The binder covered a patch of the target where several loops run alongside helix ends and short stretches of strand, a largely nonpolar surface bordered by acidic side chains. The target was a response regulatory domain-containing protein from Comamonadaceae, and the binder was a 118-residue nanobody. All structures and binding effects here came from computation, and none was measured.

Target sequence: MSLRLMIVDDSRMSRLILQGLILQTHPQWTIVHASSGEEALQLVRENPVDLVSMDFNMAGMNGLEAALALREILPAVPIAILTANVQAAVQGRIEEAGMVFIAKPITASAAAQLAALAGA

Starting binder: QWQLVESGGGLVQAGGSLRLSCTASGFMGSIGNVGWYRQTAGNEREWVAFIMYNGRAFYADSVKGRFTISRDNAKNTVYLQMNSLKPEDTAVYYCAASWRGMPSEGHWGQGTPVTVSS

Predicted starting complex, target first:
Amino acid sequence: MSLRLMIVDDSRMSRLILQGLILQTHPQWTIVHASSGEEALQLVRENPVDLVSMDFNMAGMNGLEAALALREILPAVPIAILTANVQAAVQGRIEEAGMVFIAKPITASAAAQLAALAGA
Amino acid sequence: QWQLVESGGGLVQAGGSLRLSCTASGFMGSIGNVGWYRQTAGNEREWVAFIMYNGRAFYADSVKGRFTISRDNAKNTVYLQMNSLKPEDTAVYYCAASWRGMPSEGHWGQGTPVTVSS
Repeated sequence: MSLRLMIVDDSRMSRLILQGLILQTHPQWTIVHASSGEEALQLVRENPVDLVSMDFNMAGMNGLEAALALREILPAVPIAILTANVQAAVQGRIEEAGMVFIAKPITASAAAQLAALAGA
Repeated sequence: QWQLVESGGGLVQAGGSLRLSCTASGFMGSIGNVGWYRQTAGNEREWVAFIMYNGRAFYADSVKGRFTISRDNAKNTVYLQMNSLKPEDTAVYYCAASWRGMPSEGHWGQGTPVTVSS
């Protein structure tokens, strides 16, 4: 199934690593890159996506703020928040916002968890 | 082409219960992920609960433990069971859904009002 995944992270290297891991198992997916929450909000108005990977720690609008704003535009799209902070309180905040928690580092396992949200 | 129909809203006393339904009409496939949202006058729409096609559910902190989202895929219907209702739960409740495999094609219902009196 061909899907559109948006990867939101202010690190270009992180986006390329995750893209590479996803395309190894889903070469038919389209990857949309955003370097900030603000850019992500602009892009989805013209280019709706089927799945969002959102880094938690970004300058400016943080990942949770961005995900909440994206939810208004994409109300049925799963949004995963990726973070190295695995404390239960952080995981709880993410899940109470209606987002999916995925632990960093960005590995094949993290990519598989993300891809499973698309219901492939 | 297709639409979501919310039902089950109304007036209820604090501490009471309501069950909202969200049913796809004119839909030829399986309903996918579904979110419940609510809005009070002059405020932005607030996320309440989300259920994925596979049944994994998420809740806003303000409703956790009181609200339960569930789905009946055979009927293309999602339910929001609202228990221990409080006056602050008063809002228009909306569902938003897509069909399976196309979550970016999300569609909003028209809303069902809920009033919780003290």

Numbering is sequential along each chain, not an antibody scheme. In the starting model, binder Y37, A96 and W108 surrounded target P75, binder W47 and F58 lay over the target stretch from E95 to V100, and binder P103 and S104 met target D50. Each variant was built on the current lead, the best design up to that point.

## Variant 1

Upon the CDR2 changes F50Y, R56F and F58T, the complex was predicted to form less readily. Binder F50 had rested on target A76, F58 on target E95, G98 and V100, and R56 at the margin. The variant could not be placed reliably, so no single change could be blamed. The start remained the current lead.

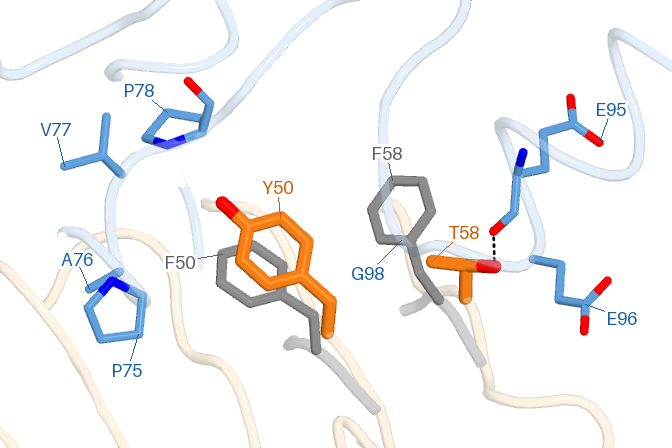
F50Y and F58T, with old side chains gray, new ones orange, and target residues including A76, E95 and G98 blue. Dashes in these pictures mark polar contacts in a single prediction; only those that persist from model to model count as bonds in the text.

## Variant 2

With R56L alone, predicted binding came out weaker than for the current lead. The arginine had only grazed target E95, V100 and L117, and the variant gave no dependable pose. Losing a positive charge near the acidic E95 may have mattered. R56 stayed.

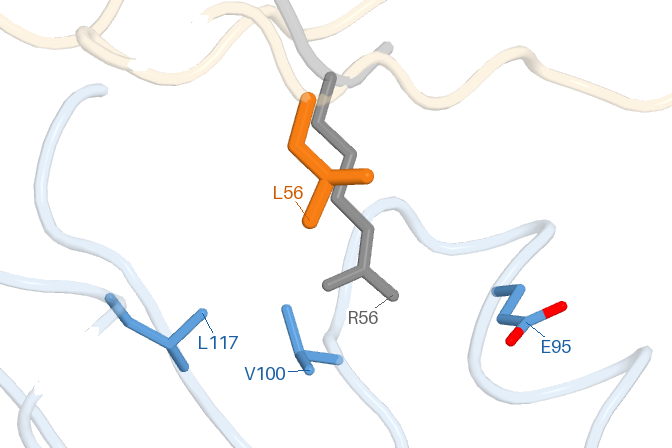
R56L beside target E95, V100 and L117.

## Variant 3

Introducing G106Y into CDR3 sharply decreased the predicted affinity. The glycine had brushed target A76. Tyrosine may fit poorly beside that target loop, but there was no trustworthy pose to show why. The change was dropped.

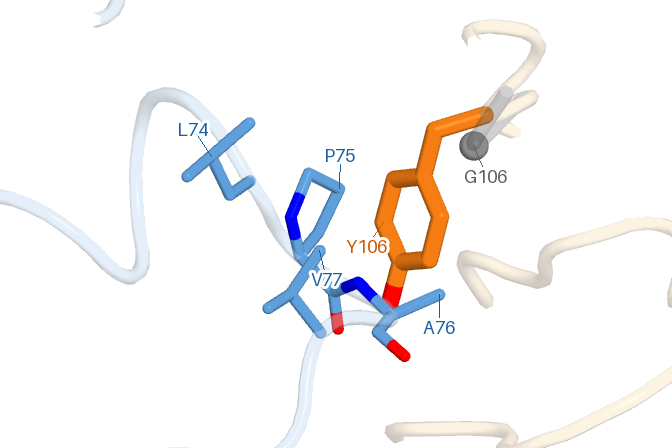
G106Y laid onto the earlier pose, near target L74, P75, A76 and V77.

## Variant 4

Evaluated M52K, R56Y and Y59H in CDR2. Predicted verdict: a large loss. Binder M52 had leaned on target L117, while R56 and Y59 lightly touched the area around target E95. No clear pose emerged. Placing a charge against leucine was one possible cost, and none of the three changes was kept.

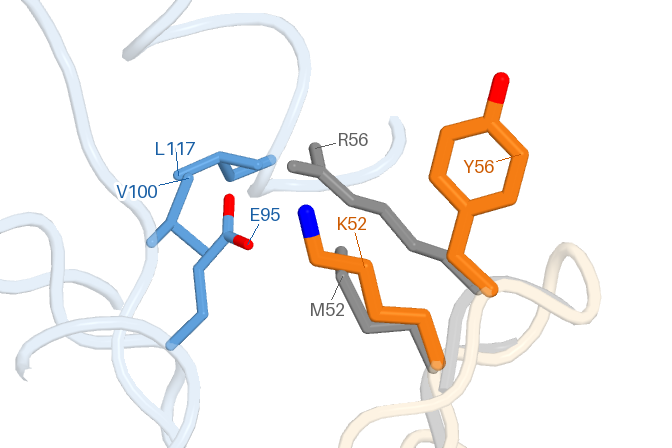
M52K and R56Y laid onto the earlier pose, near target E95, V100 and L117.

## Variant 5

After M102R in CDR3, the binder was expected to bind much more tightly. Arginine, like methionine before it, only skimmed target D50, but the backbone of binder S104 gained a hydrogen bond to that aspartate. A positive charge near the carboxylate may have helped settle the loop, although the direct contact hardly explained so large a gain. This became the current lead.

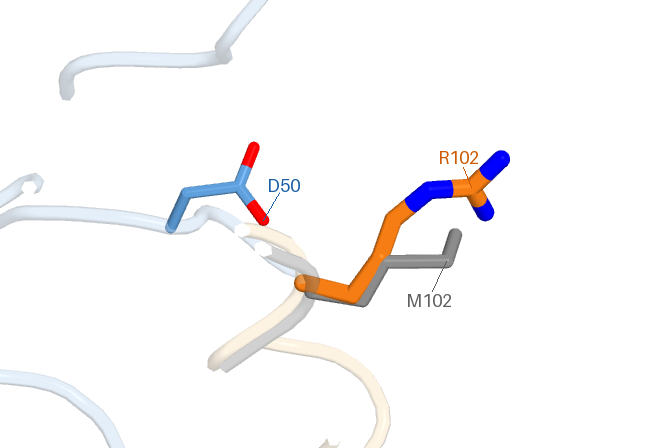
M102R beside target D50.

## Variant 6

Next came S98M, P103Y and G106F, all in CDR3. They badly hurt predicted binding. Binder P103 had nestled against target D50, V77 and P78, with S98 and G106 just reaching target A76. Three larger side chains may have crowded the loop, but the pose was too uncertain to tell. All were discarded.

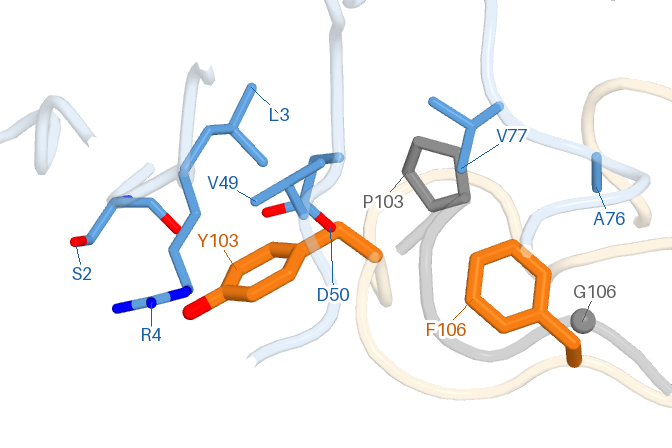
P103Y and G106F laid onto the earlier pose, near target V49, D50, A76 and V77.

## Variant 7

Upon P103M, the modelled complex formed far less readily. Methionine made a backbone hydrogen bond to target D50 but gave up the proline's packing on target D50, V77 and P78. Binder S104 also lost its side-chain hydrogen bond to D50 and its packing on target V49 and D50. The rigid proline probably helped position its neighbour, and it was retained.

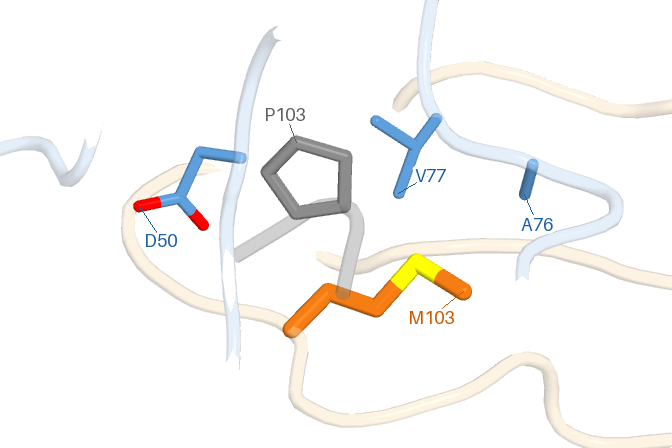
P103M with the old binder laid onto the new pose, near target D50, A76 and V77.

## Variant 8

With N33R, A96W and G101L, computed binding came out far weaker than for the current lead. Binder N33 in CDR1 had hydrogen-bonded to the backbone of target A76. In CDR3, A96 had sat against target P75 and G101 had grazed target L3. Large replacements may not have fitted, but no reliable pose separated their effects. None was carried forward.

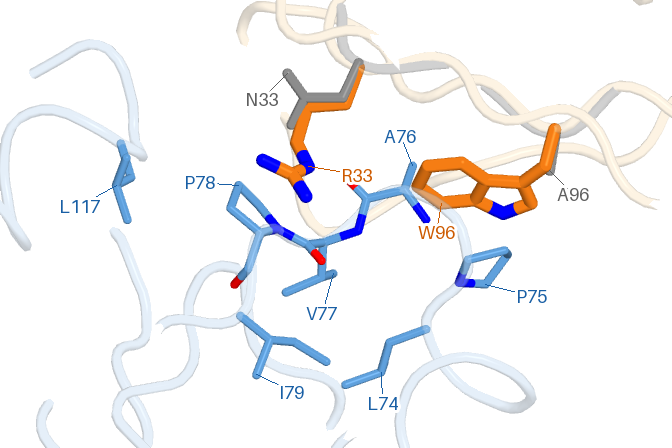
N33R and A96W laid onto the earlier pose, near target P75, A76 and P78.

## Variant 9

Introducing M52L, R56G and P103G greatly decreased the predicted affinity. In the current lead, binder R56 formed a salt bridge with target E95, which glycine could not replace. Packing by binder 52 on target L117 and by binder 103 around target D50 and V77 faded to light touches. Binder S104 gained a backbone hydrogen bond with target V49 but lost its backbone bond and packing with D50. The cost may have been shared, and the set was dropped.

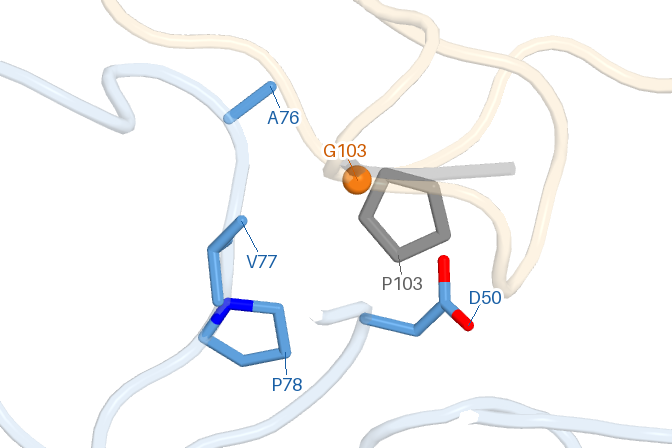
P103G beside target D50, A76, V77 and P78.

## Variant 10

Evaluated S104Y in CDR3. Predicted verdict: a gain. Tyrosine kept the backbone hydrogen bond to target D50 and traded the serine's other contacts for packing across target L74, P75, A76 and V77. Binder P103 lost its packing, while binder N33 and F50 picked up target P78. The ring's broad contact with a nonpolar loop seemed to outweigh the losses. The current lead now carried M102R and S104Y.

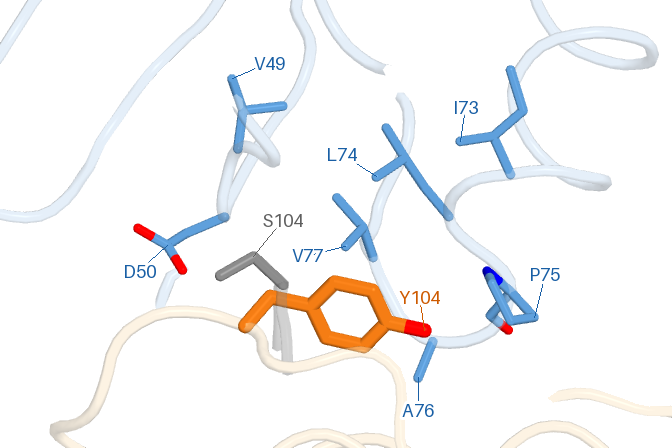
S104Y beside target V49, D50 and I73 through V77.

## Variant 11

After R100V in CDR3, the binder was expected to bind far more loosely. Arginine had hydrogen-bonded to the backbone of target G119, whereas valine found no lasting contact, and binder W47 came away from target R71. Valine lacks both the reach and the hydrogen-bond donors of arginine, which plausibly accounted for the loss. R100 stayed.

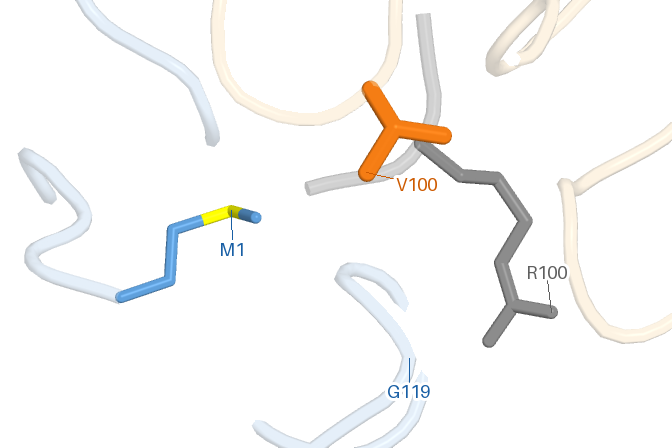
R100V beside target M1 and G119.

## Variant 12

The next changes were N33R, R102Y and Y104W. They severely hurt predicted binding, and the binder adopted a different pose. Binder 33 moved from target P78 to hydrogen-bond with target Q113 and the backbone of target F101. Binder 102 went from skimming target D50 to skimming target V86, and 104 left D50 and the P75 loop for target F101 and A103. These contacts apparently did not make up for the old ones, and the current lead stood.

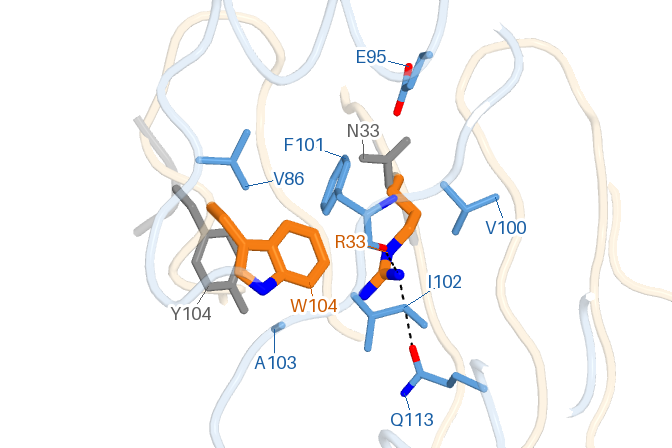
Y104W and N33R with the old binder laid onto the new pose, near target F101, A103 and Q113.

## Variant 13

Upon W99I, Y104S and G106H in CDR3, the complex was predicted to form more readily. The restored S104 again lay against target P48, V49 and D50, bonding to D50 through backbone and side chain, and binder P103 regained its packing there. H106 reached target P75, where glycine had made no lasting contact, while neither residue at binder 99 engaged the target.

Binder N33 and F50 let go of target P78, N33 settled on target A76, and a close approach between the like charges of binder E44 and target E72 disappeared. Histidine may have covered the P75 loop while leaving serine to serve D50, but no change was isolated. This became the current lead, carrying W99I, M102R and G106H.

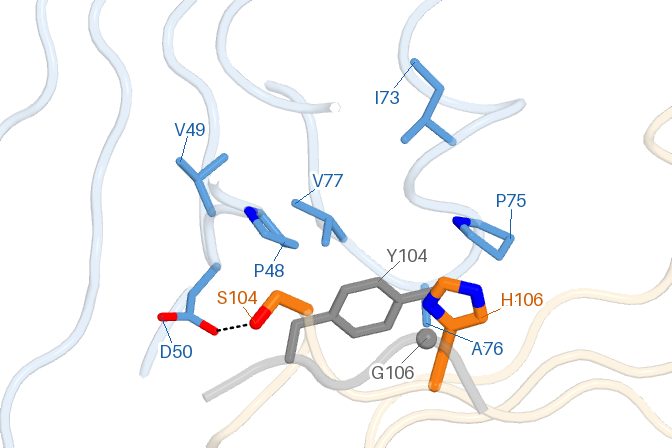
Y104S and G106H beside target P48, V49, D50 and P75.

## Variant 14

With F58I, Y59G and G101E, predicted binding came out far weaker than for the current lead. Isoleucine at binder 58 still met target E95 and G98 but no longer V100, and binder 59 and 101 lost their faint contacts. Among other shifts, binder W47 left target R71 and binder P103 left target V77. The missing aromatic rings or the extra negative charge could each have contributed. The set was dropped.

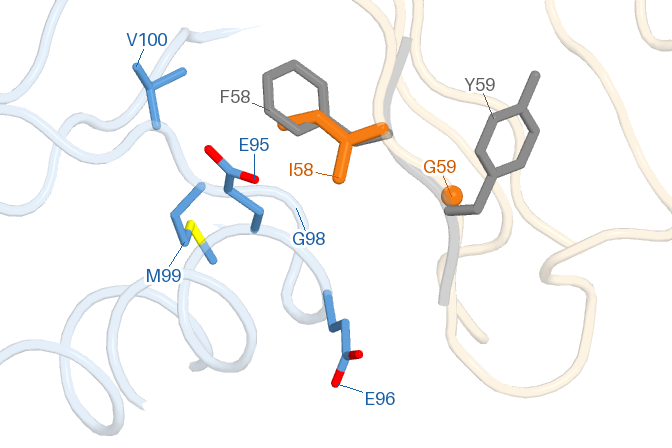
F58I and Y59G beside target E95, E96, G98, M99 and V100.

## Variant 15

Introducing H106F left the predicted affinity essentially unchanged. Both rings rested on target P75, suggesting that a flat face against proline mattered more here than histidine's polar nitrogens. The current lead kept H106.

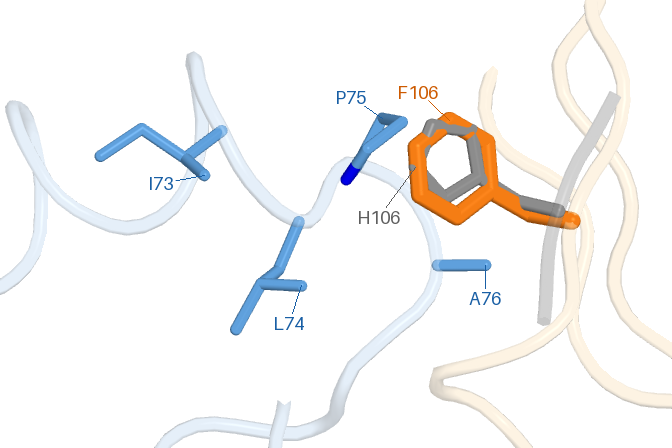
H106F beside target I73, L74, P75 and A76.

## Variant 16

Evaluated R56K, P103G and H106Y. Predicted verdict: a large loss. The changes replaced the binder residues paired with target E95, fitted against target D50, V77 and P78, and resting on target P75, respectively. Lysine preserved the charge, yet no convincing pose was found, leaving the cause unresolved. None was kept.

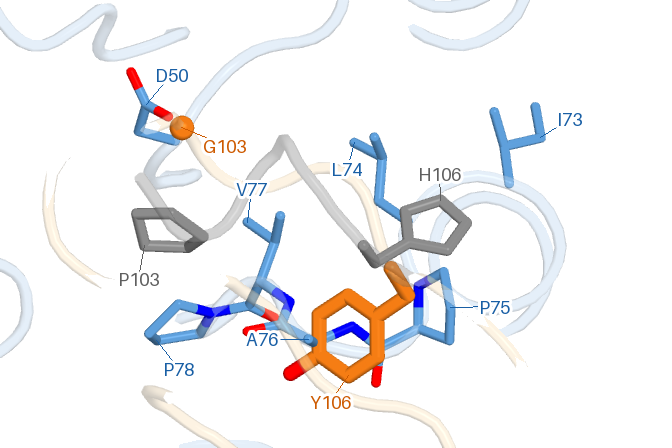
P103G and H106Y laid onto the earlier pose, near target D50, P75, V77 and P78.

## Variant 17

After R56N, P103G and H106Y, the binder was expected to bind far more loosely. Neutral asparagine could not form the salt bridge to target E95, and the pose was again uncertain. Similar losses with and without a charge at binder 56 hinted at the two shared changes, though both variants also lacked the arginine. The current lead stood.

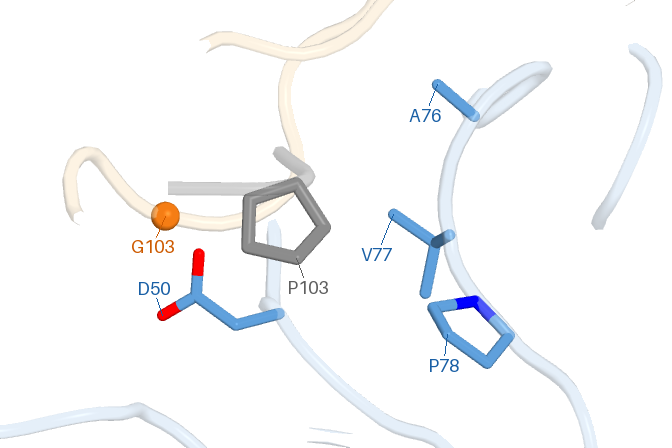
P103G laid onto the earlier pose, near target D50, A76, V77 and P78.

## Variant 18

Then came M52L, S104I and H106Y. They strongly hurt predicted binding. Binder M52 had lain against target L117 and A120, S104 had hydrogen-bonded to target D50, and H106 had covered target P75. Isoleucine has no hydroxyl to offer the aspartate, and tyrosine at 106 had already fared poorly, but without a dependable pose these remained guesses. All were discarded.

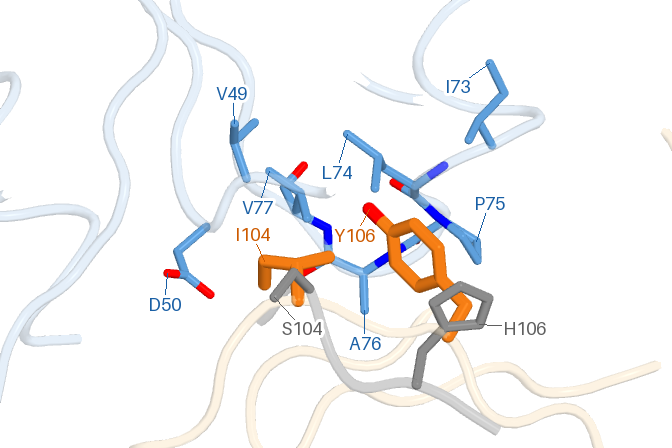
S104I and H106Y laid onto the earlier pose, near target V49, D50 and P75.

## Variant 19

Upon P103G alone, the modelled complex formed less readily. Glycine made a backbone hydrogen bond to target D50 but lost the proline's packing on target D50, V77 and P78. Binder S104 also stopped packing on D50, and binder E44 again approached the like-charged target E72. As with methionine, replacing the proline seemed to disturb its neighbour. P103 stayed.

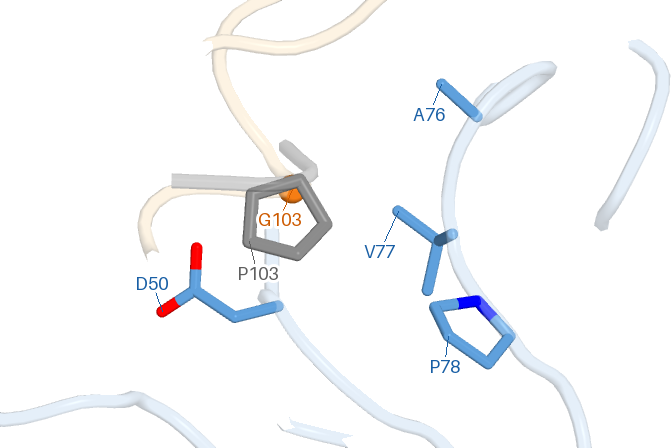
P103G beside target D50, A76, V77 and P78.

## The best design

Variant 13 was the best overall and was predicted to bind far better than the start, from which it differed by W99I, M102R and G106H.

Final binder: QWQLVESGGGLVQAGGSLRLSCTASGFMGSIGNVGWYRQTAGNEREWVAFIMYNGRAFYADSVKGRFTISRDNAKNTVYLQMNSLKPEDTAVYYCAASIRGRPSEHHWGQGTPVTVSS

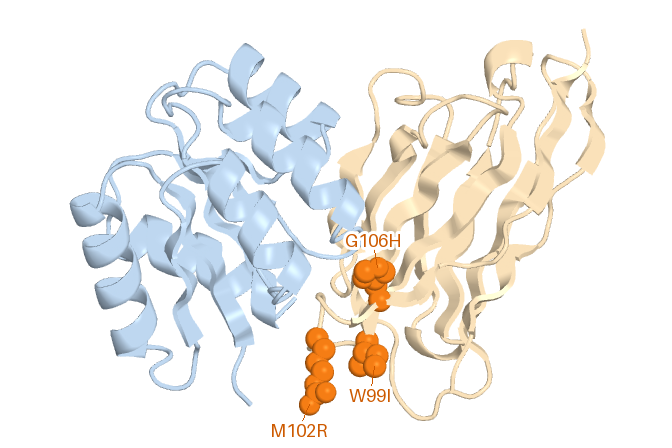
The whole final complex, with the target pale blue, the binder pale orange and side chains that differ from the start as orange spheres.

## What this target wants

The predictions favored close packing around target P75, supplied by binder Y37, W108, the small A96 and a ring at 106, where histidine and phenylalanine did about equally well. Binder N33 and F50 held the adjacent target A76. At target D50, they favored arginine nearby at binder 102, proline at 103 and a hydrogen-bonding serine at 104. Tyrosine at 104 outperformed serine while 106 was glycine. Binder 100 did much better with arginine, which could reach the target backbone, than with valine.

Across the rest of the final model, the aromatic binder W47 and F58 covered the surface around target G98, and binder M52 and Y53 met the target's C-terminal end. Binder R45, R56 and K64 paired with target E72, E95 and E96, respectively, matching an acidic border with positive side chains.

The predictions argued against replacing binder P103, swapping R56 or R100 for the aliphatic residues tried, and placing tyrosine at 106. Bulky residues at binder 33 and 96, smaller ones at 58 and replacements for M52 also appeared only in losing variants, but always alongside other changes, so those cautions are less certain.